The starting design is an antibody Fv modelled against the bacterial small ribosomal subunit protein bS18.

Target: MLQTKKKIKKVCPIEEAGITYIDYKDTAFLKQYLTKFNRIVPRKYSGTSLRNQKKLARAIKRARYMALLPYIIDPRMYTETASPVEDAAPVKKPEIDPEGVSV

Starting design: VH: EVQLVESGGGLVQPDGSLRLSCAVSGYSITSTASWNWIRQTPGKGLEWVASVLANGKTKYNPSVKGRITISRDGSKNTFYLQMNSLRAEDTAVYYCAKRPYGPFHIYIDVWGQGTLVTVSS VL: DIQLTQSPSSLSASVGDRVTITCRASKSLSDDGGGRFNWYQQKPGRAPKLLIYAASTLQSGVPSRFSGSGSGTDFTLTISSLQPEDFATYYCQQNERGTVTFGQGTKVEIK

Predicted complex (target, then binder):
């Protein structure tokens, strides 16, 4: 038996924190789930459960509509004035594809 | 900016009770963060005591089970630590602390200044 | 229950020295890449201050002389060239499943 590698599954940070409602007005929280180009971080990188990913996407879309969060930045058109998005969240995983997921 | 200010510390007799308060400014206590009490002694260093989550769910260090209650009051933007049946080992500086929620941000980002609780006969 | 054991408990060093502090977890964290592992600095009379999160990522405003590394159960904080303001106590911390555990601390003193 050369190798039986124990897989350690990522824990959904939203479930671990006990959040069941995701408030679209809580932009500081929502920004942590956006990439550098303001795309929603895919669940395989964040560990967010499918249920919570849907809630998160809904909240982010609503925040964008209410002008509380920026829309996606096209990397080919990127400028320093594209968004007031500070560092929404550090991303430890590889950079998200420019096309991202904006569901 | 977010600020956390503890109050309610002081001298208390063994088996007594004390309620600590943490007033939060710059952030809604009912928003997406967890609110924590962490205590510190010279001998044990930093020790997590209790947390209350955005949904109101509470968690406790097993070492304090049954004696300590964390709670919050959204209308006052304040959370509390009720300590009962106090023992000498509960003597510590008590910090309130904020933990944000993020896929990669599992840490405490804001601490209060601390309030001293002394349990002595 | 995850215990964190720091080594050493204290050290004396001179300005300019390279300092290394280790922290060992009693079990592997659920994110083996250290996503739930952090380092804090505390000066006397002050609350702790976050230095490094996710094992190796520097918090905003933290000097680049600080670095973190490690995975699994073994983690390291390094100060590449110790400065006078770095004399403090350093704590490792983990946040597995909402349970917070700190190491016992490492006091860095001026020689």
């Amino acid at each position: 038996m050369l190798q039986t590698k124990k897989k350690i599954k990522k824990v959904c940070p939203i479930e671990e924190a006990g959040i069941t409602y995701i408030d679209y007005k809580d932009t500081a929280f929502l920004k942590q789930y956006l990439t550098k180009f303001n795309r929603i971080v895919p669940r395989k990188y964040s560990g967010t459960s499918l249920r919570n990913q849907k809630k998160l996407a809904r909240a982010i879309k609503r925040a964008r509509y209410m002008a509380l969060l920026p829309y996606i930045i096209d990397p080919r058109m990127y400028t320093e004035t594209a968004s007031p998005v500070e560092d929404a969240a550090p991303v430890k995983k590889p950079e998200i594809d420019p096309e991202g997921v904006s569901v | 900016e977010v600020q956390l200010v503890e109050s309610g510390g002081g001298l208390v007799q063994p088996d007594g009770s004390l309620r600590l308060s943490c007033a939060v400014s710059g952030y809604s206590i009912t928003s997406t963060a967890s609110w924590n009490w962490i205590r510190q002694t010279p001998g044990k260093g930093l020790e997590w005591v209790a947390s209350v989550l955005a949904n109101g769910k509470t968690k406790y260090n097993p070492s304090v089970k049954g004696r300590i209650t964390i709670s919050r009051d959204g209308s006052k933007n304040t959370f509390y630590l009720q300590m009962n049946s106090l023992r000498a080992e509960d003597t510590a500086v008590y910090y309130c602390a904020k933990r944000p929620y993020g896929p990669f941000h599992i840490y405490i980002d804001v601490w209060g200044q601390g309030t001293l609780v002394t349990v002595s006969s | 229950d995850i215990q964190l054991t720091q080594s050493p408990s204290s050290l004396s060093a001179s300005v300019g020295d390279r300092v290394t502090i280790t922290c060992r977890a009693s079990k592997s964290l659920s994110d083996d890449g250290g996503g739930r592992f952090n380092w804090y600095q505390q000066k006397p009379g002050r609350a702790p201050k976050l230095l490094i999160y996710a094992a190796s990522t520097l918090q905003s405003g933290v000097p680049s002389r600080f670095s973190g590394s490690g995975s699994g159960t073994d983690f390291t904080l390094t100060i590449s060239s110790l400065q006078p303001e770095d004399f403090a106590t350093y704590y490792c911390q983990q946040n597995e499943r909402g349970t917070v555990t700190f190491g016992q601390g490492t006091k860095v003193e001026i020689k």

Every structure and binding effect here is calculated, not measured. Numbering runs sequentially along each chain rather than following an antibody scheme, and binder residues are marked heavy or light.

In CDR-H3, heavy Pro103 rests against target Gln32, Tyr33 and Ser46, and heavy Phe104 against target Val41, Tyr45 and Ser46. Heavy Thr32 hydrogen-bonds to target Asp26, while light Arg36 forms a salt bridge with target Glu16. Each variant is built on and compared with the best design so far, the baseline.

## Variant 1

Would ordering heavy G102Q give me a better binder? No, a worse one is predicted. Heavy Gly102 grazes target Pro13, Gln32 and Tyr33, and the variant cannot be placed reliably. Glycine's small size or backbone freedom may suit this spot.

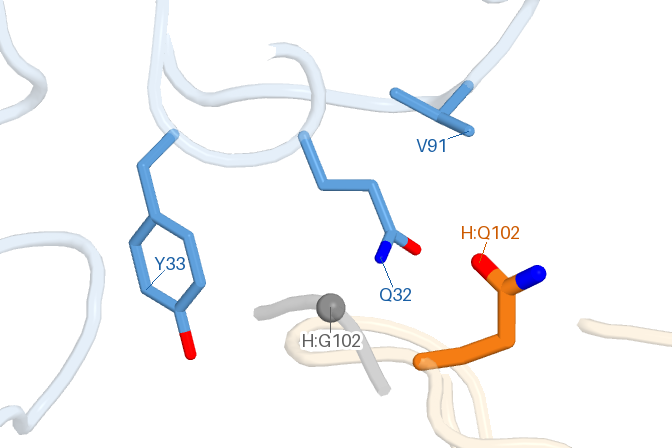
Heavy G102Q near target Gln32 and Tyr33, with the old side chain gray, the new one orange and target residues blue. These views use one predicted model apiece and draw its polar contacts as dashes; the description keeps to bonds found in a majority of the models.

## Variant 2

Tighter or looser binding after heavy L53V with light L29I and R97K? Looser, by prediction. Heavy Leu53 lies against target Ala17, light Arg97 brushes target Glu16, and light Leu29 has no lasting contact. Shorter side chains may lose reach, but the new pose is uncertain and no single replacement can be blamed.

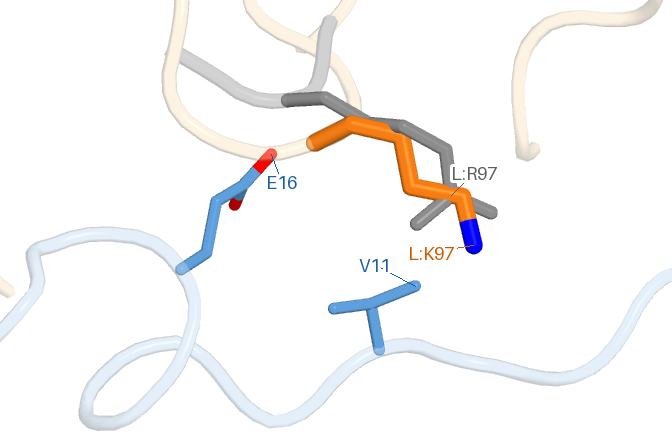
Light R97K beside target Val11 and Glu16.

## Variant 3

May I ask whether light S28A, Y53V and S56G are bad news for binding? Yes, the prediction is bad news. None of the original residues touches the target consistently, and no dependable pose emerges, so contacts do not explain the loss.

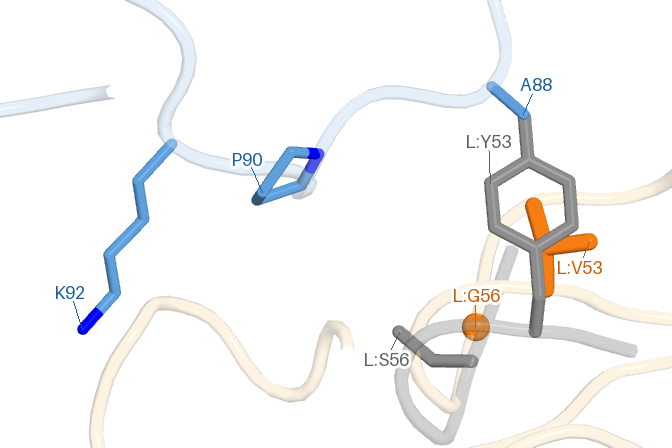
Light Y53V and S56G with target Ala88, Pro90 and Lys92.

## Variant 4

Could you check whether heavy L53M and A54G with light S56I give the target a stronger partner? No, a weaker one is predicted. The heavy replacements alter residues touching target Ala17 and Ile19, while light Ser56 has no steady contact. Glycine could loosen CDR-H2, though the unresolved pose leaves that a guess.

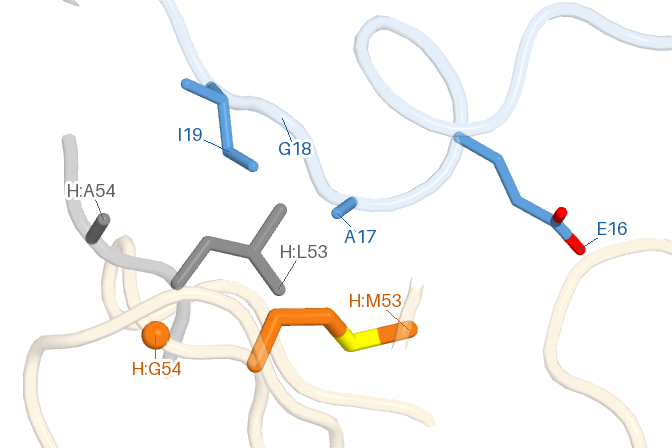
Heavy L53M and A54G beside target Ala17, Gly18 and Ile19.

## Variant 5

Would heavy P103R help or hurt the interaction? It is predicted to hurt. Heavy Pro103 nestles against target Gln32, Tyr33 and Ser46, whereas the arginine variant finds no settled position. A compact, rigid ring probably fits better than a long, charged chain.

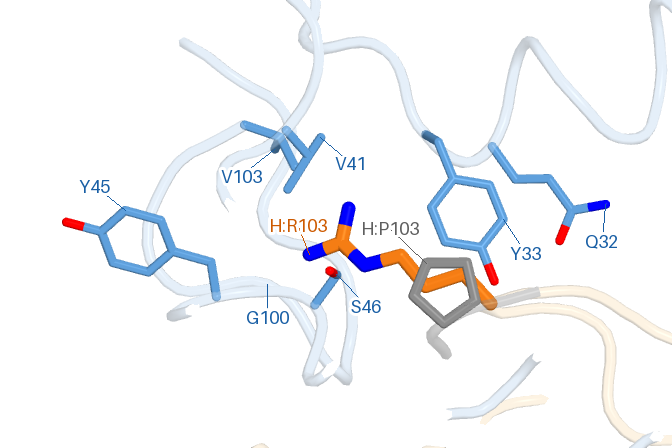
Heavy P103R among target Gln32, Tyr33, Val41, Tyr45 and Ser46.

## Variant 6

Would ordering light D32E give me a better binder? Yes, a better one is predicted. In CDR-L1, aspartate only skims target Ile8, while glutamate lies against it. The extra methylene plausibly adds reach and nonpolar contact without changing charge. This becomes the baseline.

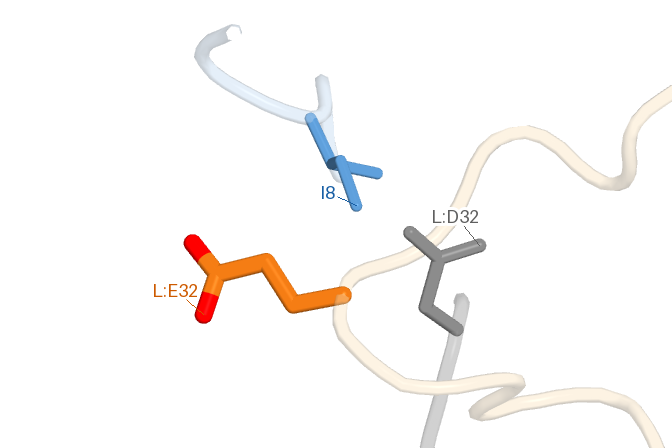
Light D32E beside target Ile8.

## Variant 7

Tighter or looser binding after heavy D109F with light E32V and L58T? Much looser, by prediction. Light Glu32, which contacts target Ile8, gives way to a shorter residue, and the pose becomes unreliable. Heavy Asp109 and light Leu58 have no steady target contact, but replacing them could disturb the antibody itself.

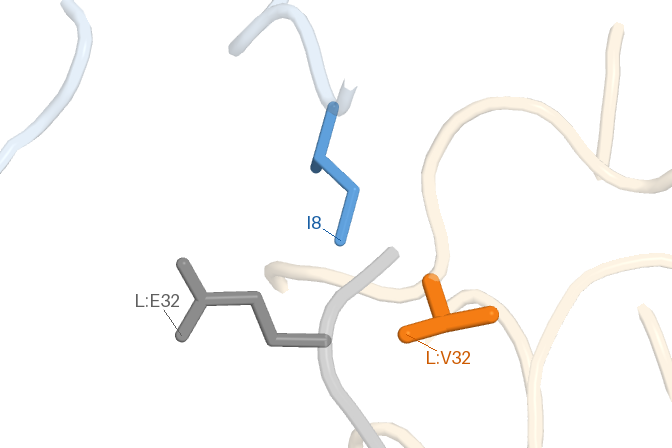
Light E32V beside target Ile8.

## Variant 8

Might light R36L be bad news for binding? Yes, very bad news is predicted. Light Arg36 forms a salt bridge with target Glu16, which uncharged leucine cannot do, and the variant has no trustworthy pose. This lone replacement suggests that the charge pair anchors the complex.

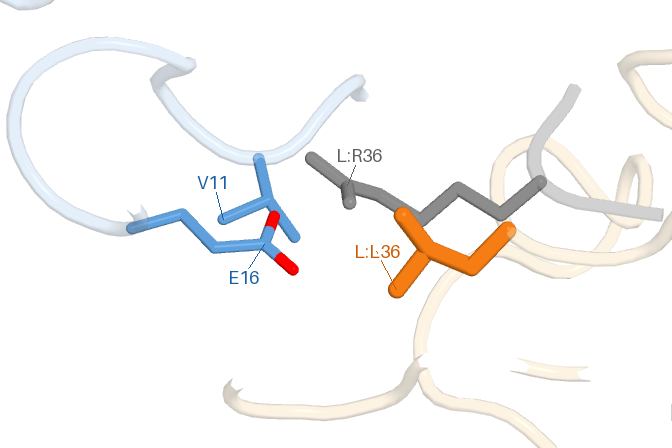
Light R36L near target Val11 and Glu16.

## Variant 9

Could you check whether heavy N55S, R99K and Y101D give the target a stronger partner? No, a far weaker one is predicted. In the baseline, heavy Asn55 hydrogen-bonds to target Gly18's backbone, heavy Arg99 pairs with target Glu16, and heavy Tyr101 covers target Glu16 and Ala17. The new pose is uncertain. Aspartate may repel that glutamate, though its effect is not isolated.

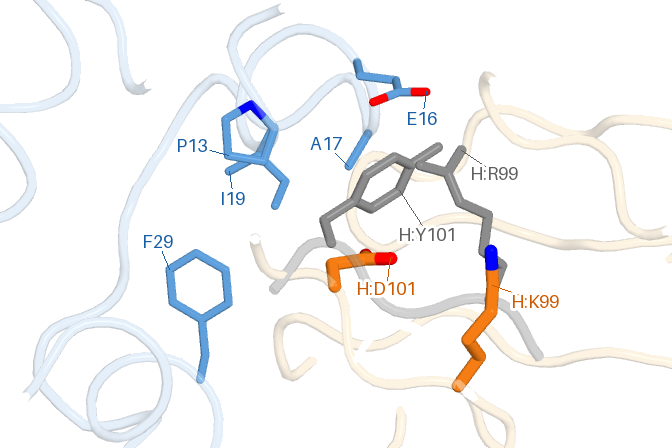
Heavy Y101D and R99K near target Pro13, Glu16 and Ala17.

## Variant 10

Would heavy P103E help or hurt the interaction? It is predicted to hurt badly. Proline's fit against target Gln32, Tyr33 and Ser46 gives way to an ill-defined pose. Since both charges fare poorly here, the likely issue is losing the nonpolar ring and its backbone restraint.

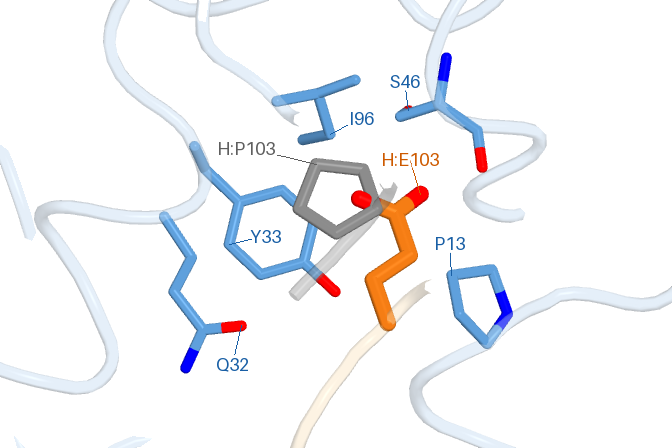
Heavy P103E near target Gln32, Tyr33 and Ser46.

## Variant 11

Would ordering heavy G102R with light D31P and L58W give me a better binder? No, a far worse one is predicted. Heavy Gly102's backbone hydrogen-bonds to target Gln32, light Asp31 grazes target Ile8, and light Leu58 has no lasting contact. The variant cannot be placed reliably. Crowding at heavy 102 would fit variant 1, but the light replacements may contribute.

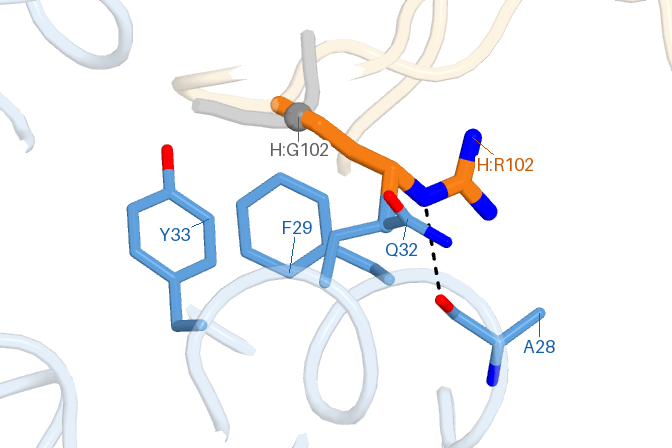
Heavy G102R near target Phe29, Gln32 and Tyr33.

## Variant 12

Tighter or looser binding after heavy F104D? Tighter, by prediction. Phenylalanine sits against target Val41, Tyr45 and Pro90, whereas aspartate only brushes target Lys10. The pose shifts, and light Arg36 gains contact with target Val11. The benefit may come from repositioning, since aspartate's own contacts hardly explain it. This is the new baseline.

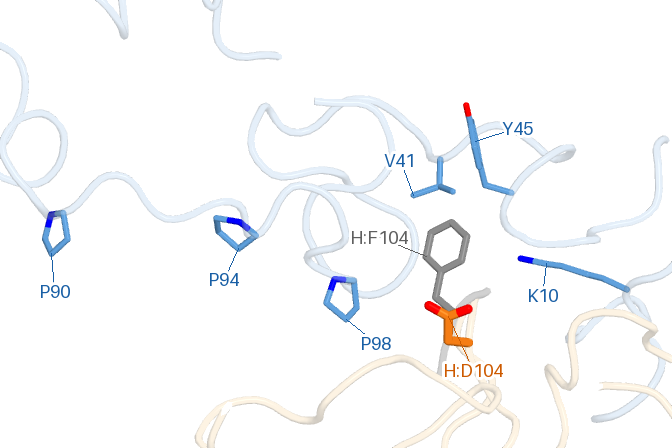
Heavy F104D with target Lys10, Val41, Tyr45 and Pro90.

## Variant 13

May I ask whether heavy T32S and N55D with light D31E are bad news for binding? Yes, very bad news is predicted. In the baseline, heavy Thr32 hydrogen-bonds to target Asp26 and heavy Asn55 to target Gly18's backbone, while light Asp31 skims target Lys9 and Lys10. No dependable pose emerges to show which of these modest changes matters.

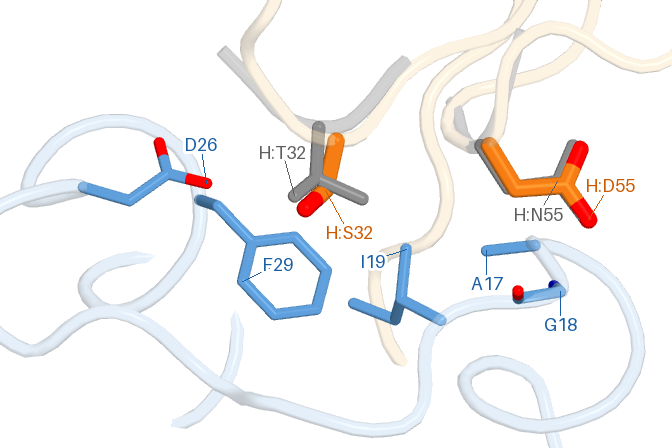
Heavy T32S and N55D, laid onto the earlier design's pose, near target Gly18, Ile19, Asp26 and Phe29.

## Variant 14

Could you check whether heavy N55D with light E96Y and G98N gives the target a stronger partner? Yes, a stronger one is predicted. Heavy Asp55 loses asparagine's hydrogen bond to target Gly18. However, light Asn98 hydrogen-bonds to target Glu16's backbone, which glycine only brushed, and light Tyr96 newly grazes that residue. Light Arg36 also gains a bond to target Val11's backbone. The light-chain gains may outweigh the loss, and all three replacements enter the baseline.

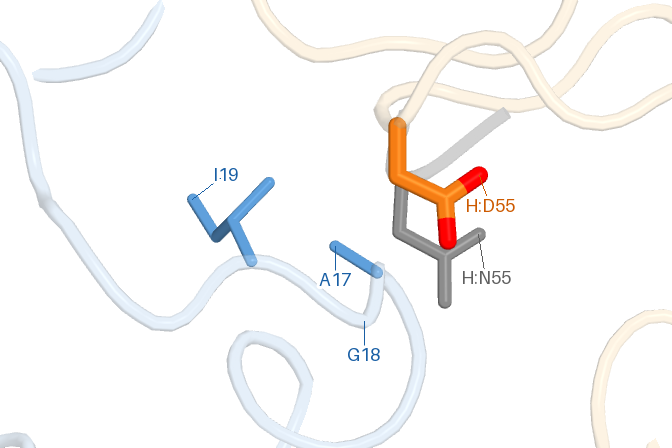
Heavy N55D beside target Ala17, Gly18 and Ile19.

## Variant 15

Would heavy T32S, P100I and I106V help or hurt the interaction? They are predicted to help. Heavy Ser32 gives up threonine's hydrogen bonds to target Asp26 but rests against target Ile19 and Phe29. Heavy 100 and 106 still only graze the target.

As the pose shifts, heavy Ser31 loses its bond to target Asp26 and heavy Tyr27 gains one. Heavy Leu53 settles against target Ala17, while light Arg36 releases target Val11's backbone. The gain may reflect this overall reseating, and all three join the baseline. Both heavy T32S and N55D are now retained, so variant 13's loss probably involves light D31E or the different background.

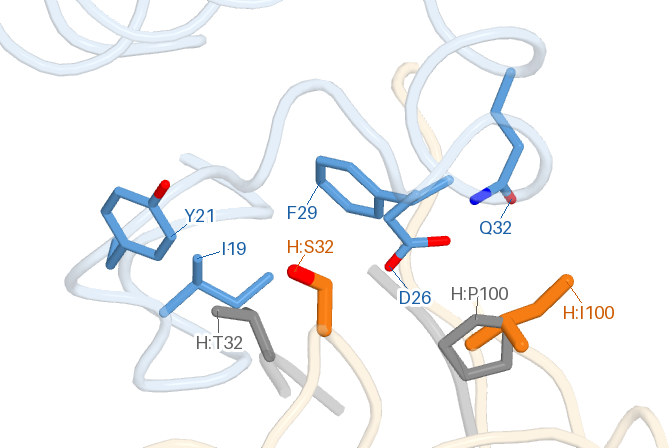
Heavy T32S and P100I, with the old binder laid onto the new pose, near target Ile19, Asp26, Phe29 and Gln32.

## Variant 16

Would ordering heavy I100L and P103K with light E32S give me a better binder? No, a far worse one is predicted. The pose moves, and heavy Leu100 sits closer to target Gln32. Heavy Lys103 makes a backbone bond to that residue but lacks proline's contacts with target Ser46 and Pro90. Light Ser32 loses a faint touch on target Val11. Earlier variants make the proline replacement the leading suspect.

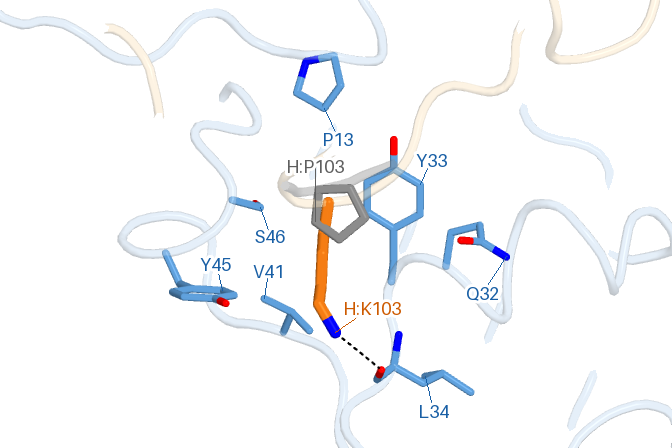
Heavy P103K among target Gln32, Tyr33, Val41 and Ser46.

## Variant 17

Tighter or looser binding after heavy S32L, H105Y and V106S? Looser, by prediction. Heavy Leu32 adds contact with target Ile22 and Asp26, and heavy Arg99 gains a salt bridge to target Glu16 as the pose shifts. Yet heavy Tyr105 loses histidine's hydrogen bond to target Gln32, heavy Ser106 loses a slight touch on target Glu16, and heavy Asp104 no longer rests on target Tyr45. These CDR-H3 losses may outweigh the gains.

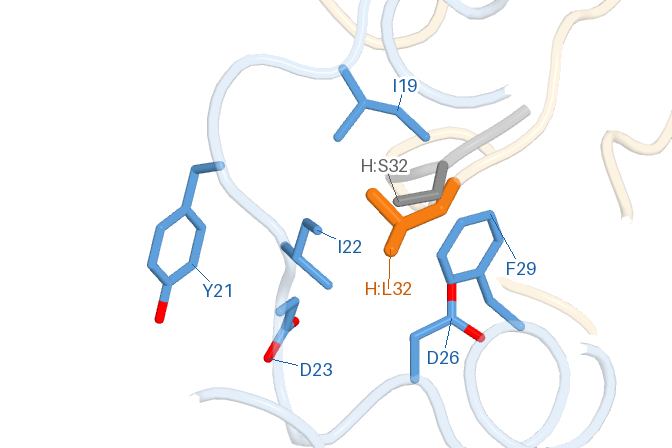
Heavy S32L among target Ile19, Ile22, Asp26 and Phe29.

## Variant 18

Might heavy Y101L and Y107F with light T57H be bad news for binding? Yes, very bad news is predicted. Heavy Leu101 still covers target Glu16 and Ala17, but the backbone bond to target Tyr33 disappears, and heavy Pro103 leaves target Val41. Heavy 107 stays out of steady contact, while light His57 leans more firmly on target Lys92. A disturbed CDR-H3 is plausible, though the contacts hardly explain so large a loss.

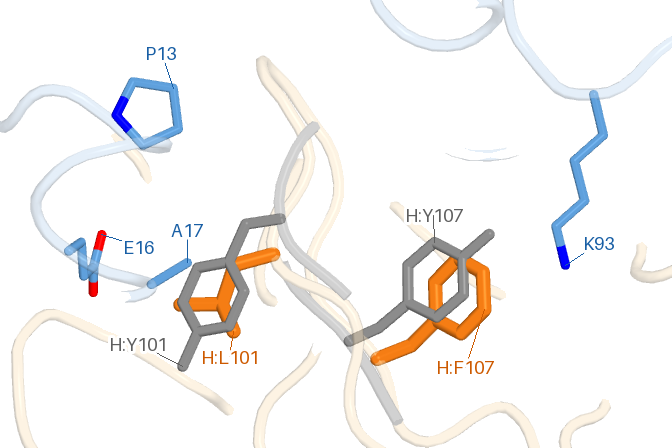
Heavy Y101L and Y107F with target Pro13, Glu16, Ala17 and Lys93.

## The resulting design

Variant 15 is the best overall, predicted to bind far better than the start, with a confidently modelled interface. It carries heavy T32S, N55D, P100I, F104D and I106V, and light D32E, E96Y and G98N.

Final design: VH: EVQLVESGGGLVQPDGSLRLSCAVSGYSITSSASWNWIRQTPGKGLEWVASVLADGKTKYNPSVKGRITISRDGSKNTFYLQMNSLRAEDTAVYYCAKRIYGPDHVYIDVWGQGTLVTVSS VL: DIQLTQSPSSLSASVGDRVTITCRASKSLSDEGGGRFNWYQQKPGRAPKLLIYAASTLQSGVPSRFSGSGSGTDFTLTISSLQPEDFATYYCQQNYRNTVTFGQGTKVEIK

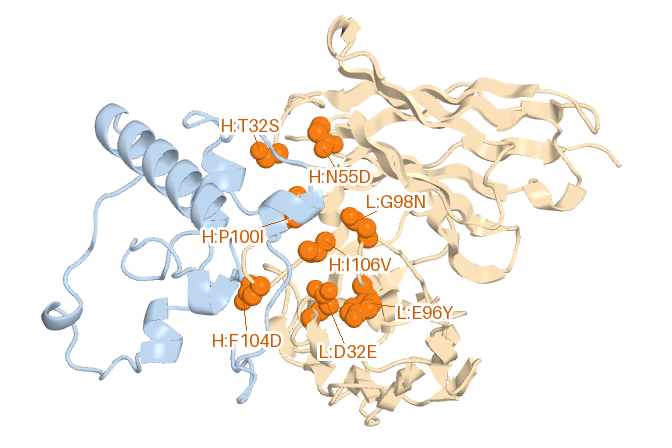
The whole final complex, with the target pale blue, the binder pale orange and side chains that differ from the start as orange spheres.

## What the target wants

The predictions favor arginine at light 36 to pair with target Glu16, and proline at heavy 103 against target Gln32, Tyr33, Val41, Ser46 and Pro90. They also favor glycine at heavy 102, aspartate at heavy 104 and glutamate over aspartate at light 32. In the final model, heavy Asp104 hydrogen-bonds to target Tyr45 and forms a salt bridge with target Lys92.

Other preferences are less certain because their replacements come in groups. Heavy Tyr101 and Leu53 supply bulk against target Ala17, beside CDR-H2 backbone bonds to target Ala17 and Gly18. A small heavy Ser32 fits against target Ile19 and Phe29. Heavy Tyr27, heavy His105 and light Asn98 offer polar groups to target Asp26, Gln32 and the Glu16 backbone, respectively.

The predictions argue against charge at heavy 103, bulk at heavy 102 and removing the positive charge at light 36. They also caution against chasing added contacts that unsettle CDR-H3.